Biochemist: The target is a NUDIX domain-containing protein from Eubacteriales: MKEEIKEIIKPYKESYIREMRKNIGHDPLMTTACGVIIENSKGEILLQQRKDNGKWGLPGGAMEIGEKYIDAAKREVFEEVGIEVENLYLFGIYSGEDRIIVYPNNDICCVTSIIFKTTEYKGKILQETDETLRHIFFNRDTLPDEINEFDKRYIKDWKRNIAEIIIG

The starting binder is a nanobody, numbered sequentially along its chain: EVQLVESGGGLVQPGRSLTLSCAASGFTISTYYMGWYRQAPGKQRELVAAIYRDMTDYADSVKGRFTISRDNAKNSIYLQMNSLRPEDTALYYCAALRPLSSDYNWGQGTQVTVSS

Predicted structure:
Amino acid sequence: MKEEIKEIIKPYKESYIREMRKNIGHDPLMTTACGVIIENSKGEILLQQRKDNGKWGLPGGAMEIGEKYIDAAKREVFEEVGIEVENLYLFGIYSGEDRIIVYPNNDICCVTSIIFKTTEYKGKILQETDETLRHIFFNRDTLPDEINEFDKRYIKDWKRNIAEIIIG
Amino acid sequence: EVQLVESGGGLVQPGRSLTLSCAASGFTISTYYMGWYRQAPGKQRELVAAIYRDMTDYADSVKGRFTISRDNAKNSIYLQMNSLRPEDTALYYCAALRPLSSDYNWGQGTQVTVSS
């Protein structure tokens, strides 16, 4: 990669959204997020509870510029949960109008999501972090009521236990 | 416990100033979209001012009169309201939204009344 291209990319690696907003203002920005459905040997799903709103969702987060999907998923799980996931396979991809966010300052973001699934992980699950209250494995029949809006479709589709890759 | 708590509202005469504060507890606001909204009786809630990192934005009706700011050390945002008018009378709310989430966190509100 040419040195001048490396310098152009550098600030975007620190904060992609911030740097894009300098150039596009409030215009719609498409972004990619990656998340992981982690099942234990009992077939329970690992969910995490956000500190800022008390709601539950999958571990995951934004893909960084130049990052591969699998690497983004693994990185986010390690950062948020403290474990290393292995043998990730594609569970589903999600897009559409219900993924459009209008922020307080009228910025518009459209989130596309790549969701993986695995039953293989190692390490000790963190209990509380700067951004999470706790991590709990839930049975399919006893899922929490308060689920983050974007995670509702992932968890609903997981509960349905469909063999096909979800194209949403 | 996770909360946004507004303060600084009150009754003031037209042309005077007020400073609203919003203190966050239970989470760190430094990377969040933060905003002040207001709702007058019988009207829809409207955006007043917003801040994201070092970028600010304002409703046309308050530009030049209101200033939003953030103090990361106090985990708080502020709204400096100058040259207040009777039409600024409303319940003012603090809001927080994490990037890539549509799940807002709202405060309870603080009343601002500008009486002529």
């Amino acid at each position: 990669m040419k040195e001048e291209i490396k310098e152009i990319i550098k600030p975007y690696k620190e904060s992609y959204i911030r740097e894009m907003r300098k150039n596009i203002g409030h215009d719609p920005l498409m972004t990619t997020a990656c998340g992981v459905i982690i099942e234990n040997s009992k077939g329970e799903i690992l969910l995490q509870q956000r500190k800022d709103n008390g709601k539950w969702g999958l571990p995951g987060g934004a893909m960084e510029i130049g990052e591969k999907y699998i690497d983004a998923a693994k990185r986010e799980v390690f950062e948020e949960v403290g474990i290393e996931v292995e043998n990730l396979y594609l569970f589903g991809i999600y897009s559409g109008e219900d993924r459009i966010i209008v922020y307080p300052n009228n910025d518009i973001c459209c989130v596309t999501s790549i969701i993986f699934k695995t039953t293989e992980y190692k390490g000790k699950i963190l209990q509380e972090t700067d951004e999470t209250l706790r991590h709990i494995f839930f049975n399919r029949d006893t899922l929490p009521d308060e689920i983050n809006e974007f995670d509702k479709r992932y968890i609903k589709d997981w509960k349905r236990n469909i063999a096909e890759i979800i194209i949403g | 416990e996770v909360q946004l708590v507004e303060s600084g509202g009150g009754l003031v005469q037209p042309g005077r100033s007020l400073t609203l504060s919003c203190a966050a507890s239970g989470f760190t606001i430094s990377t969040y979209y933060m905003g002040w909204y207001r709702q007058a009786p019988g009207k829809q809630r409207e955006l007043v001012a917003a801040i994201y990192r070092d970028m600010t934005d304002y409703a046309d009706s308050v530009k030049g009169r209101f200033t939003i700011s953030r103090d990361n050390a106090k985990n708080s945002i502020y709204l400096q309201m100058n040259s207040l008018r009777p039409e600024d009378t409303a319940l003012y709310y603090c809001a927080a939204l994490r990037p890539l989430s549509s799940d807002y966190n709202w405060g309870q509100g603080t009343q601002v009344t500008v009486s002529s």

Structural biologist: All the structures and binding outcomes here are computed predictions, not measurements.

Biochemist: Could D103N give the binder a tighter hold on the target?

Structural biologist: No, the predicted hold is looser. In the binder's CDR3, D103 forms a salt bridge with target K55, rests against N148 and E149, and hydrogen-bonds to the E149 backbone. Asparagine is similar in size but uncharged, so losing the salt bridge is a plausible cause, though the mutant cannot be placed reliably enough to tell. The starting design remains our baseline.

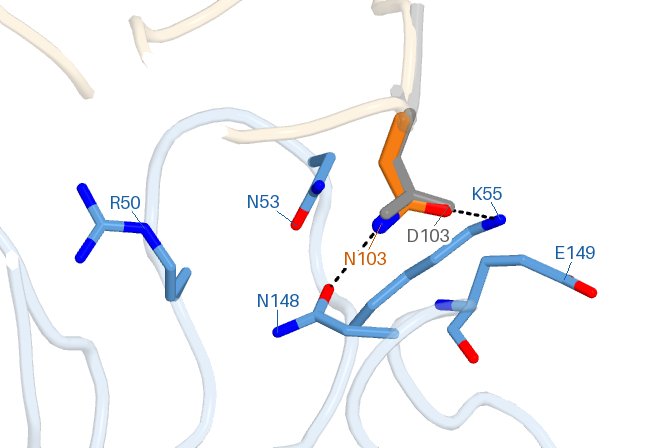
D103N is shown with the old side chain in gray, the new one in orange, and target residues including K55, N148 and E149 in blue. Only one of the repeated predictions is pictured each time, with dashes for its possible hydrogen bonds; the discussion ignores those that don't recur across predictions.

Biochemist: With D54Q, would the binder hold on more firmly?

Structural biologist: No, less firmly in the prediction, so the baseline stands. D54, in CDR2, only grazes target R18, and the glutamine's placement is uncertain. A negative charge near that arginine may help, but the contacts don't settle it.

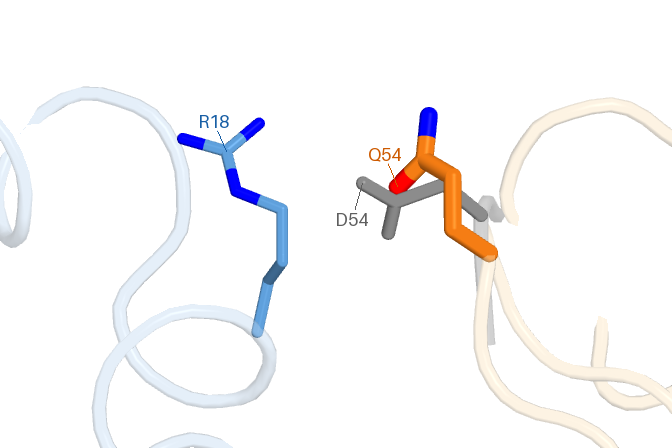
D54Q is shown with target R18.

Biochemist: How does R53Y fare against the baseline?

Structural biologist: It is predicted to fare better. R53, in CDR2, lies against target R18, putting two positive charges together. Tyrosine keeps that contact and presumably relieves the repulsion. Elsewhere, binder D57 gains contact with target N105, and binder L100 with target I17. R53Y joins the baseline.

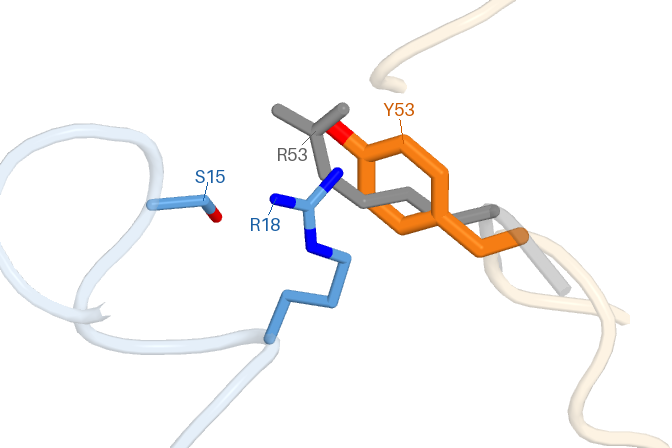
R53Y is shown with target S15 and R18.

Biochemist: Tighter or looser binding after L100M+S102P?

Structural biologist: Tighter, as modelled. Both edits are in CDR3. Like the leucine, M100 nestles against target I17, T31, A62 and V111 and makes a backbone hydrogen bond to Y103, but it also reaches A33. Binder S102 touches only target F150, whereas proline adds I101 and E149.

The broader nonpolar packing seems to outweigh some losses: binder Y33 and Y104 leave target P104, and Y104 gives up a hydrogen bond to the backbone of target V102. Neither edit can take the credit alone, and both enter the baseline.

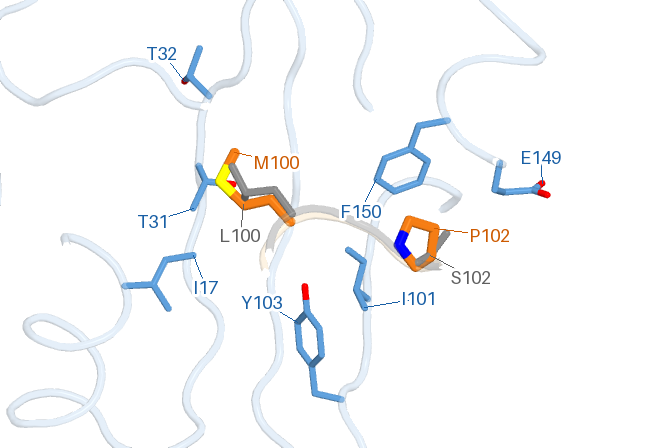
L100M+S102P is shown with target residues including I17, T31, I101, Y103, E149 and F150.

Biochemist: Does M100D damage binding?

Structural biologist: It does; predicted binding suffers. Methionine fills a largely nonpolar pocket, while aspartate merely brushes target A62, I101, Y103, V111 and F150. Binder P99 takes over the backbone bond to target Y103, and binder R98 loses its salt bridge with target D52. A short, charged side chain probably fills this space poorly and is costly to remove from water. M100 stays.

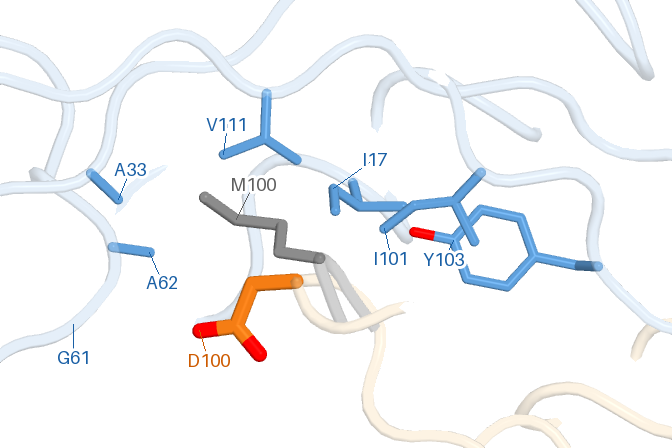
M100D is shown with target residues including I17, A33, A62, Y103 and V111.

Biochemist: Judge the G26Q+P99Y mutant: does binding drop?

Structural biologist: Yes, it is expected to drop. Position 26, in CDR1, scarcely reaches target K51 with either residue. In CDR3, P99 skims target I17 and Y103, while tyrosine presses against I17 and T31. Binder M100 then loses target I17 and picks up T32. The tyrosine may compete for the pocket, or replacing glycine or proline may alter a loop's shape, but the two edits can't be separated. Neither is kept.

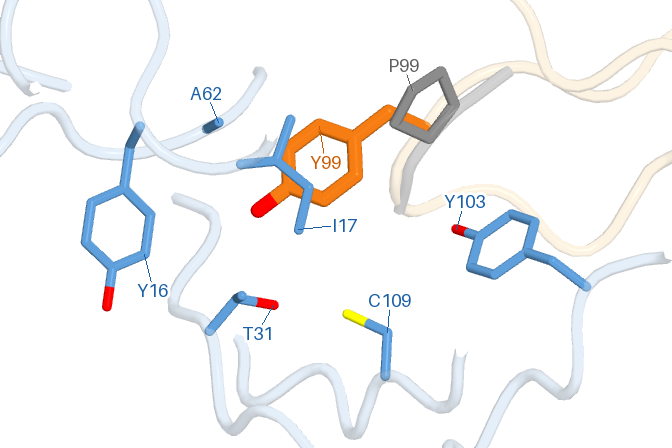
P99Y is shown with target residues including I17, T31 and Y103.

Biochemist: Could Y33W+A50E tighten the hold?

Structural biologist: No, the computed hold is far looser. Y33, in CDR1, lies against target Y103, N105 and D107 and hydrogen-bonds to D107. Tryptophan touches target Y103 and P104 but lacks that bond. In CDR2, A50 touches target P104 and N105; glutamate keeps only N105, bonding to its backbone. Binder S101 also loses its hydrogen bond to target R50. The lost bonds may outweigh the new one, with either edit potentially responsible. The baseline is unchanged.

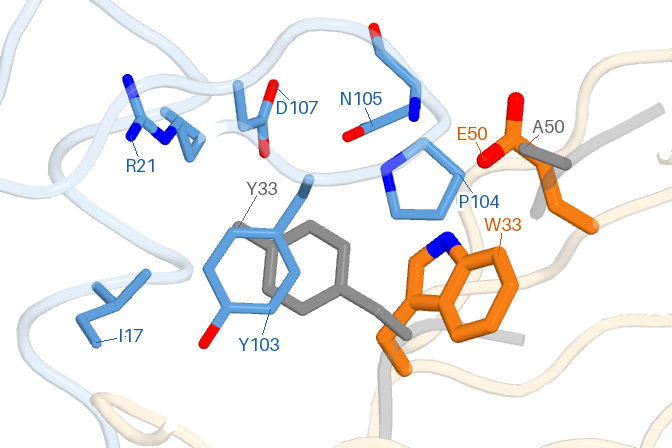
Y33W+A50E is shown with target residues including Y103, P104, N105 and D107.

Biochemist: Would the binder grip more firmly with Y52D?

Structural biologist: No, far less firmly, by the prediction. This CDR2 tyrosine leans on target I17. Aspartate instead touches and hydrogen-bonds to target N105, close to the negative D107. Lost nonpolar contact and charge repulsion could both contribute. Y52 stays.

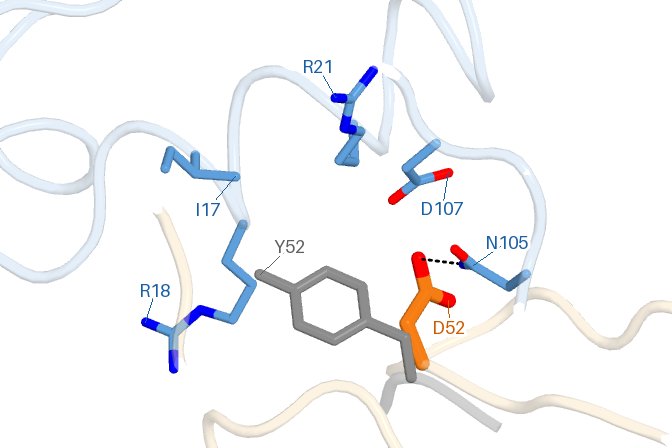
Y52D is shown with target residues including I17, N105 and D107.

Biochemist: Briefly, how does M55D compare with the baseline?

Structural biologist: It is predicted to fare far better. M55, in CDR2, rests against target R21, whereas aspartate hydrogen-bonds to target N105. A small polar residue may suit this spot, but the contacts don't explain so large a gain. The aspartate sits near the like charge of target D107, and binder Y37, Y52 and D57 lose their respective contacts with target P104, I17 and N105. M55D is carried into the baseline.

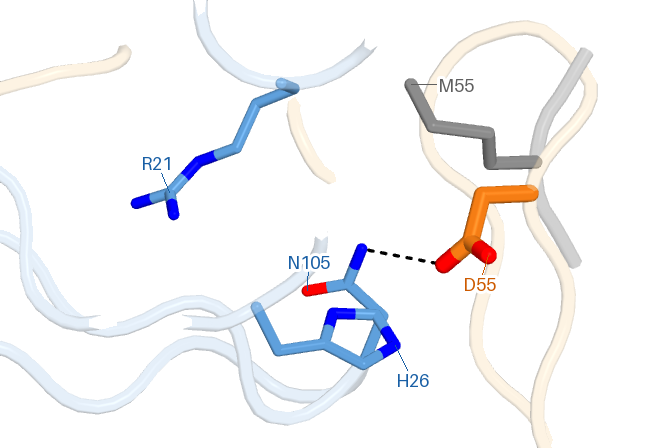
M55D is shown with target R21, H26 and N105.

Biochemist: Tighter or looser after Y53R?

Structural biologist: Looser, as computed. Either residue lies against target R18, but restoring arginine brings the two positive charges back together. That supports the idea that tyrosine helps by avoiding repulsion, and the baseline keeps Y53.

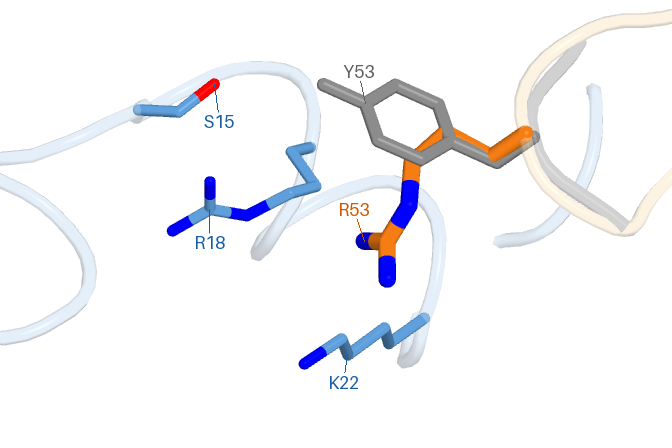
Y53R is shown with target S15, R18 and K22.

Biochemist: Assess whether Y33T+M100L damages binding.

Structural biologist: It does; modelled binding suffers. Threonine at 33 touches target Y103 and P104 but gives up the tyrosine's contacts with N105 and D107, including the hydrogen bond. Leucine at 100 retains the pocket contacts except target A33. Binder L97 also loses target P104, and binder S101 its backbone bond to target Y103. Shorter reach at either edited position could be responsible, and neither edit is kept.

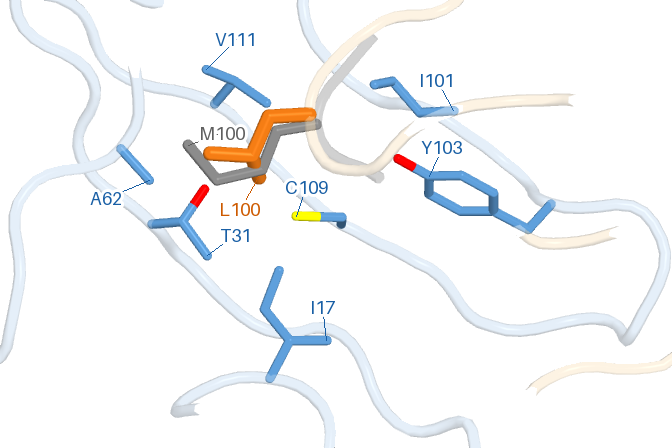
M100L is shown with target residues including I17, T31, A62, Y103 and V111.

Biochemist: What is your verdict on Y33E: does binding drop?

Structural biologist: Yes, predicted binding drops steeply. Glutamate hydrogen-bonds to target N105, but the ring's packing is gone, and a negative charge now faces target D107 in place of a hydrogen-bond donor. That probably explains much of the loss. The binder's framework contacts shift too, with Y37 gaining target P104 and N105 while L47 loses P104. Y33 stays.

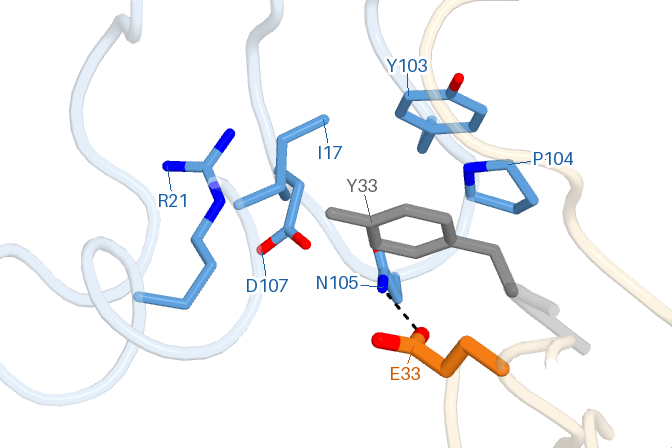
Y33E is shown with target residues including Y103, N105 and D107.

Biochemist: Could R98K give a tighter hold?

Structural biologist: No, the expected hold stays similar. R98, in CDR3, forms a salt bridge with target D52 and a backbone bond to Y103, but lies against the positive R50. Lysine trades these for a salt bridge with target E131. One charge pair may compensate for the other, even though binder L97 and S101 each lose a contact. The baseline retains R98.

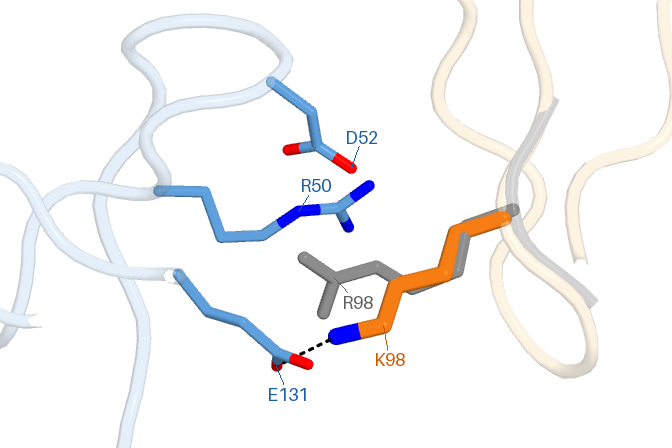
R98K is shown with target R50, D52 and E131.

Biochemist: With D57Y in place, would the binder hold more firmly?

Structural biologist: No, about as firmly as before in the model. D57, in CDR2, hydrogen-bonds to target N106. Tyrosine rests on target N105 instead, and binder L97 slips off target P104. It looks like an even trade, and D57 stays.

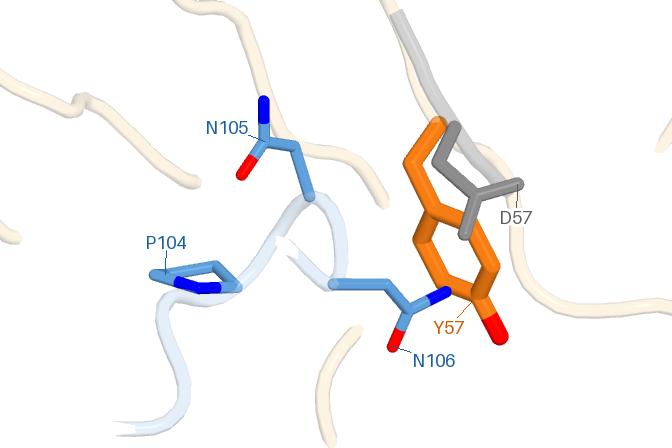
D57Y is shown with target P104, N105 and N106.

Biochemist: How does the Y33M mutant fare against the baseline?

Structural biologist: Far worse, according to the prediction. Methionine touches target Y103, P104 and N105 but cannot donate the tyrosine's hydrogen bond to D107. Packing alone appears insufficient: every replacement at 33, alone or paired, lacks that bond and belongs to a mutant predicted to bind more weakly. Y33 is retained.

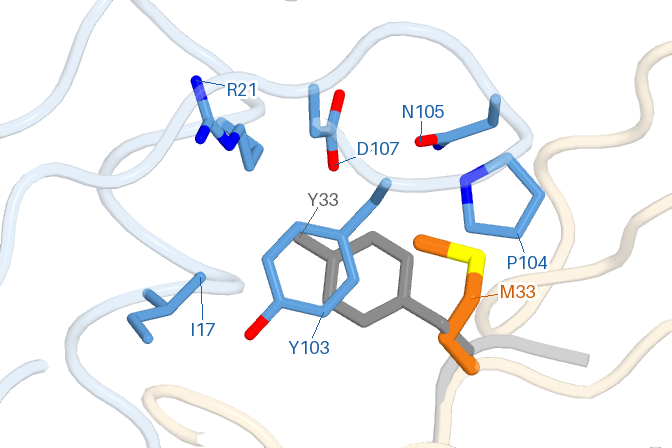
Y33M is shown with target residues including Y103, P104, N105 and D107.

Biochemist: Is binding tighter or looser with D103F?

Structural biologist: Far looser, as modelled. Phenylalanine still touches target K55, N148 and E149, but loses the aspartate's salt bridge to K55 and hydrogen bond to the E149 backbone. Binder S101 also loses its bond to target R50, and binder P102 its contact with E149. Together with D103N, this suggests that the negative charge matters here. D103 stays.

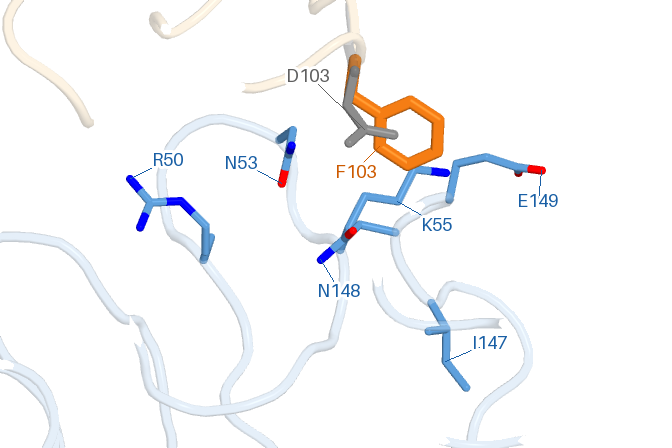
D103F is shown with target residues including R50, K55, N148 and E149.

Biochemist: Does F27E harm binding?

Structural biologist: It does; computed binding weakens, so F27 stays. This CDR1 ring sits against target D52, whereas glutamate finds no lasting contact. Hydrogen bonds from binder Y32 to target D52 and from binder S101 to target R50 also disappear. The ring may support the loop, and the target's aspartate may repel another acid.

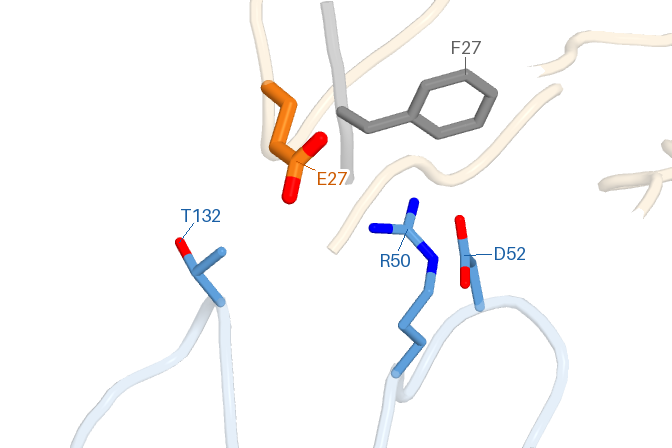
F27E is shown with target R50, D52 and T132.

Biochemist: Which design ranks best overall?

Structural biologist: The one carrying R53Y+M55D+L100M+S102P, which has a confidently modelled interface and is predicted to bind far better than the start: EVQLVESGGGLVQPGRSLTLSCAASGFTISTYYMGWYRQAPGKQRELVAAIYYDDTDYADSVKGRFTISRDNAKNSIYLQMNSLRPEDTALYYCAALRPMSPDYNWGQGTQVTVSS

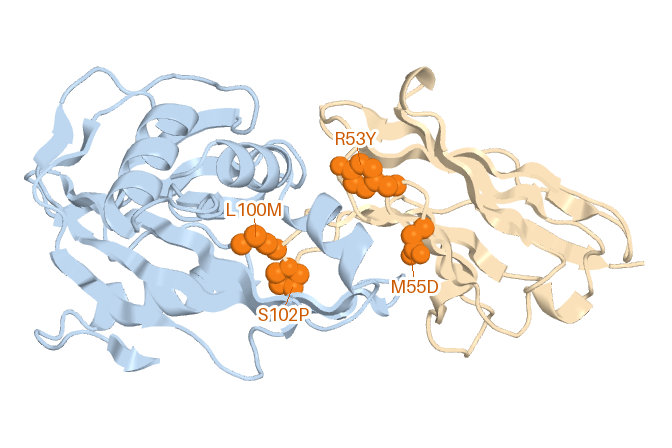
The whole final complex is shown with the target in pale blue, the binder in pale orange, and the side chains that differ from the start as orange spheres.

Biochemist: What does this target want from a binder?

Structural biologist: The predictions favor two polar anchors on the binder: tyrosine at 33, bonding to target D107, and aspartate at 103, pairing with target K55. They also favor nonpolar packing from CDR3, with M100 in the pocket formed by target I17, T31, A33, A62 and V111, and P102 against target I101 and F150, although that gain belongs to the pair.

In CDR2, they prefer an uncharged tyrosine at 53 beside target R18, and aspartates at 54 and 55, for less clear reasons. Binder position 98 accepts arginine or lysine, and 57 accepts aspartate or tyrosine.

They argue against replacing either anchor, facing target R18 with a positive charge, combining G26Q with P99Y, or substituting acids for the binder's aromatic F27 and Y52 or its pocket-filling M100.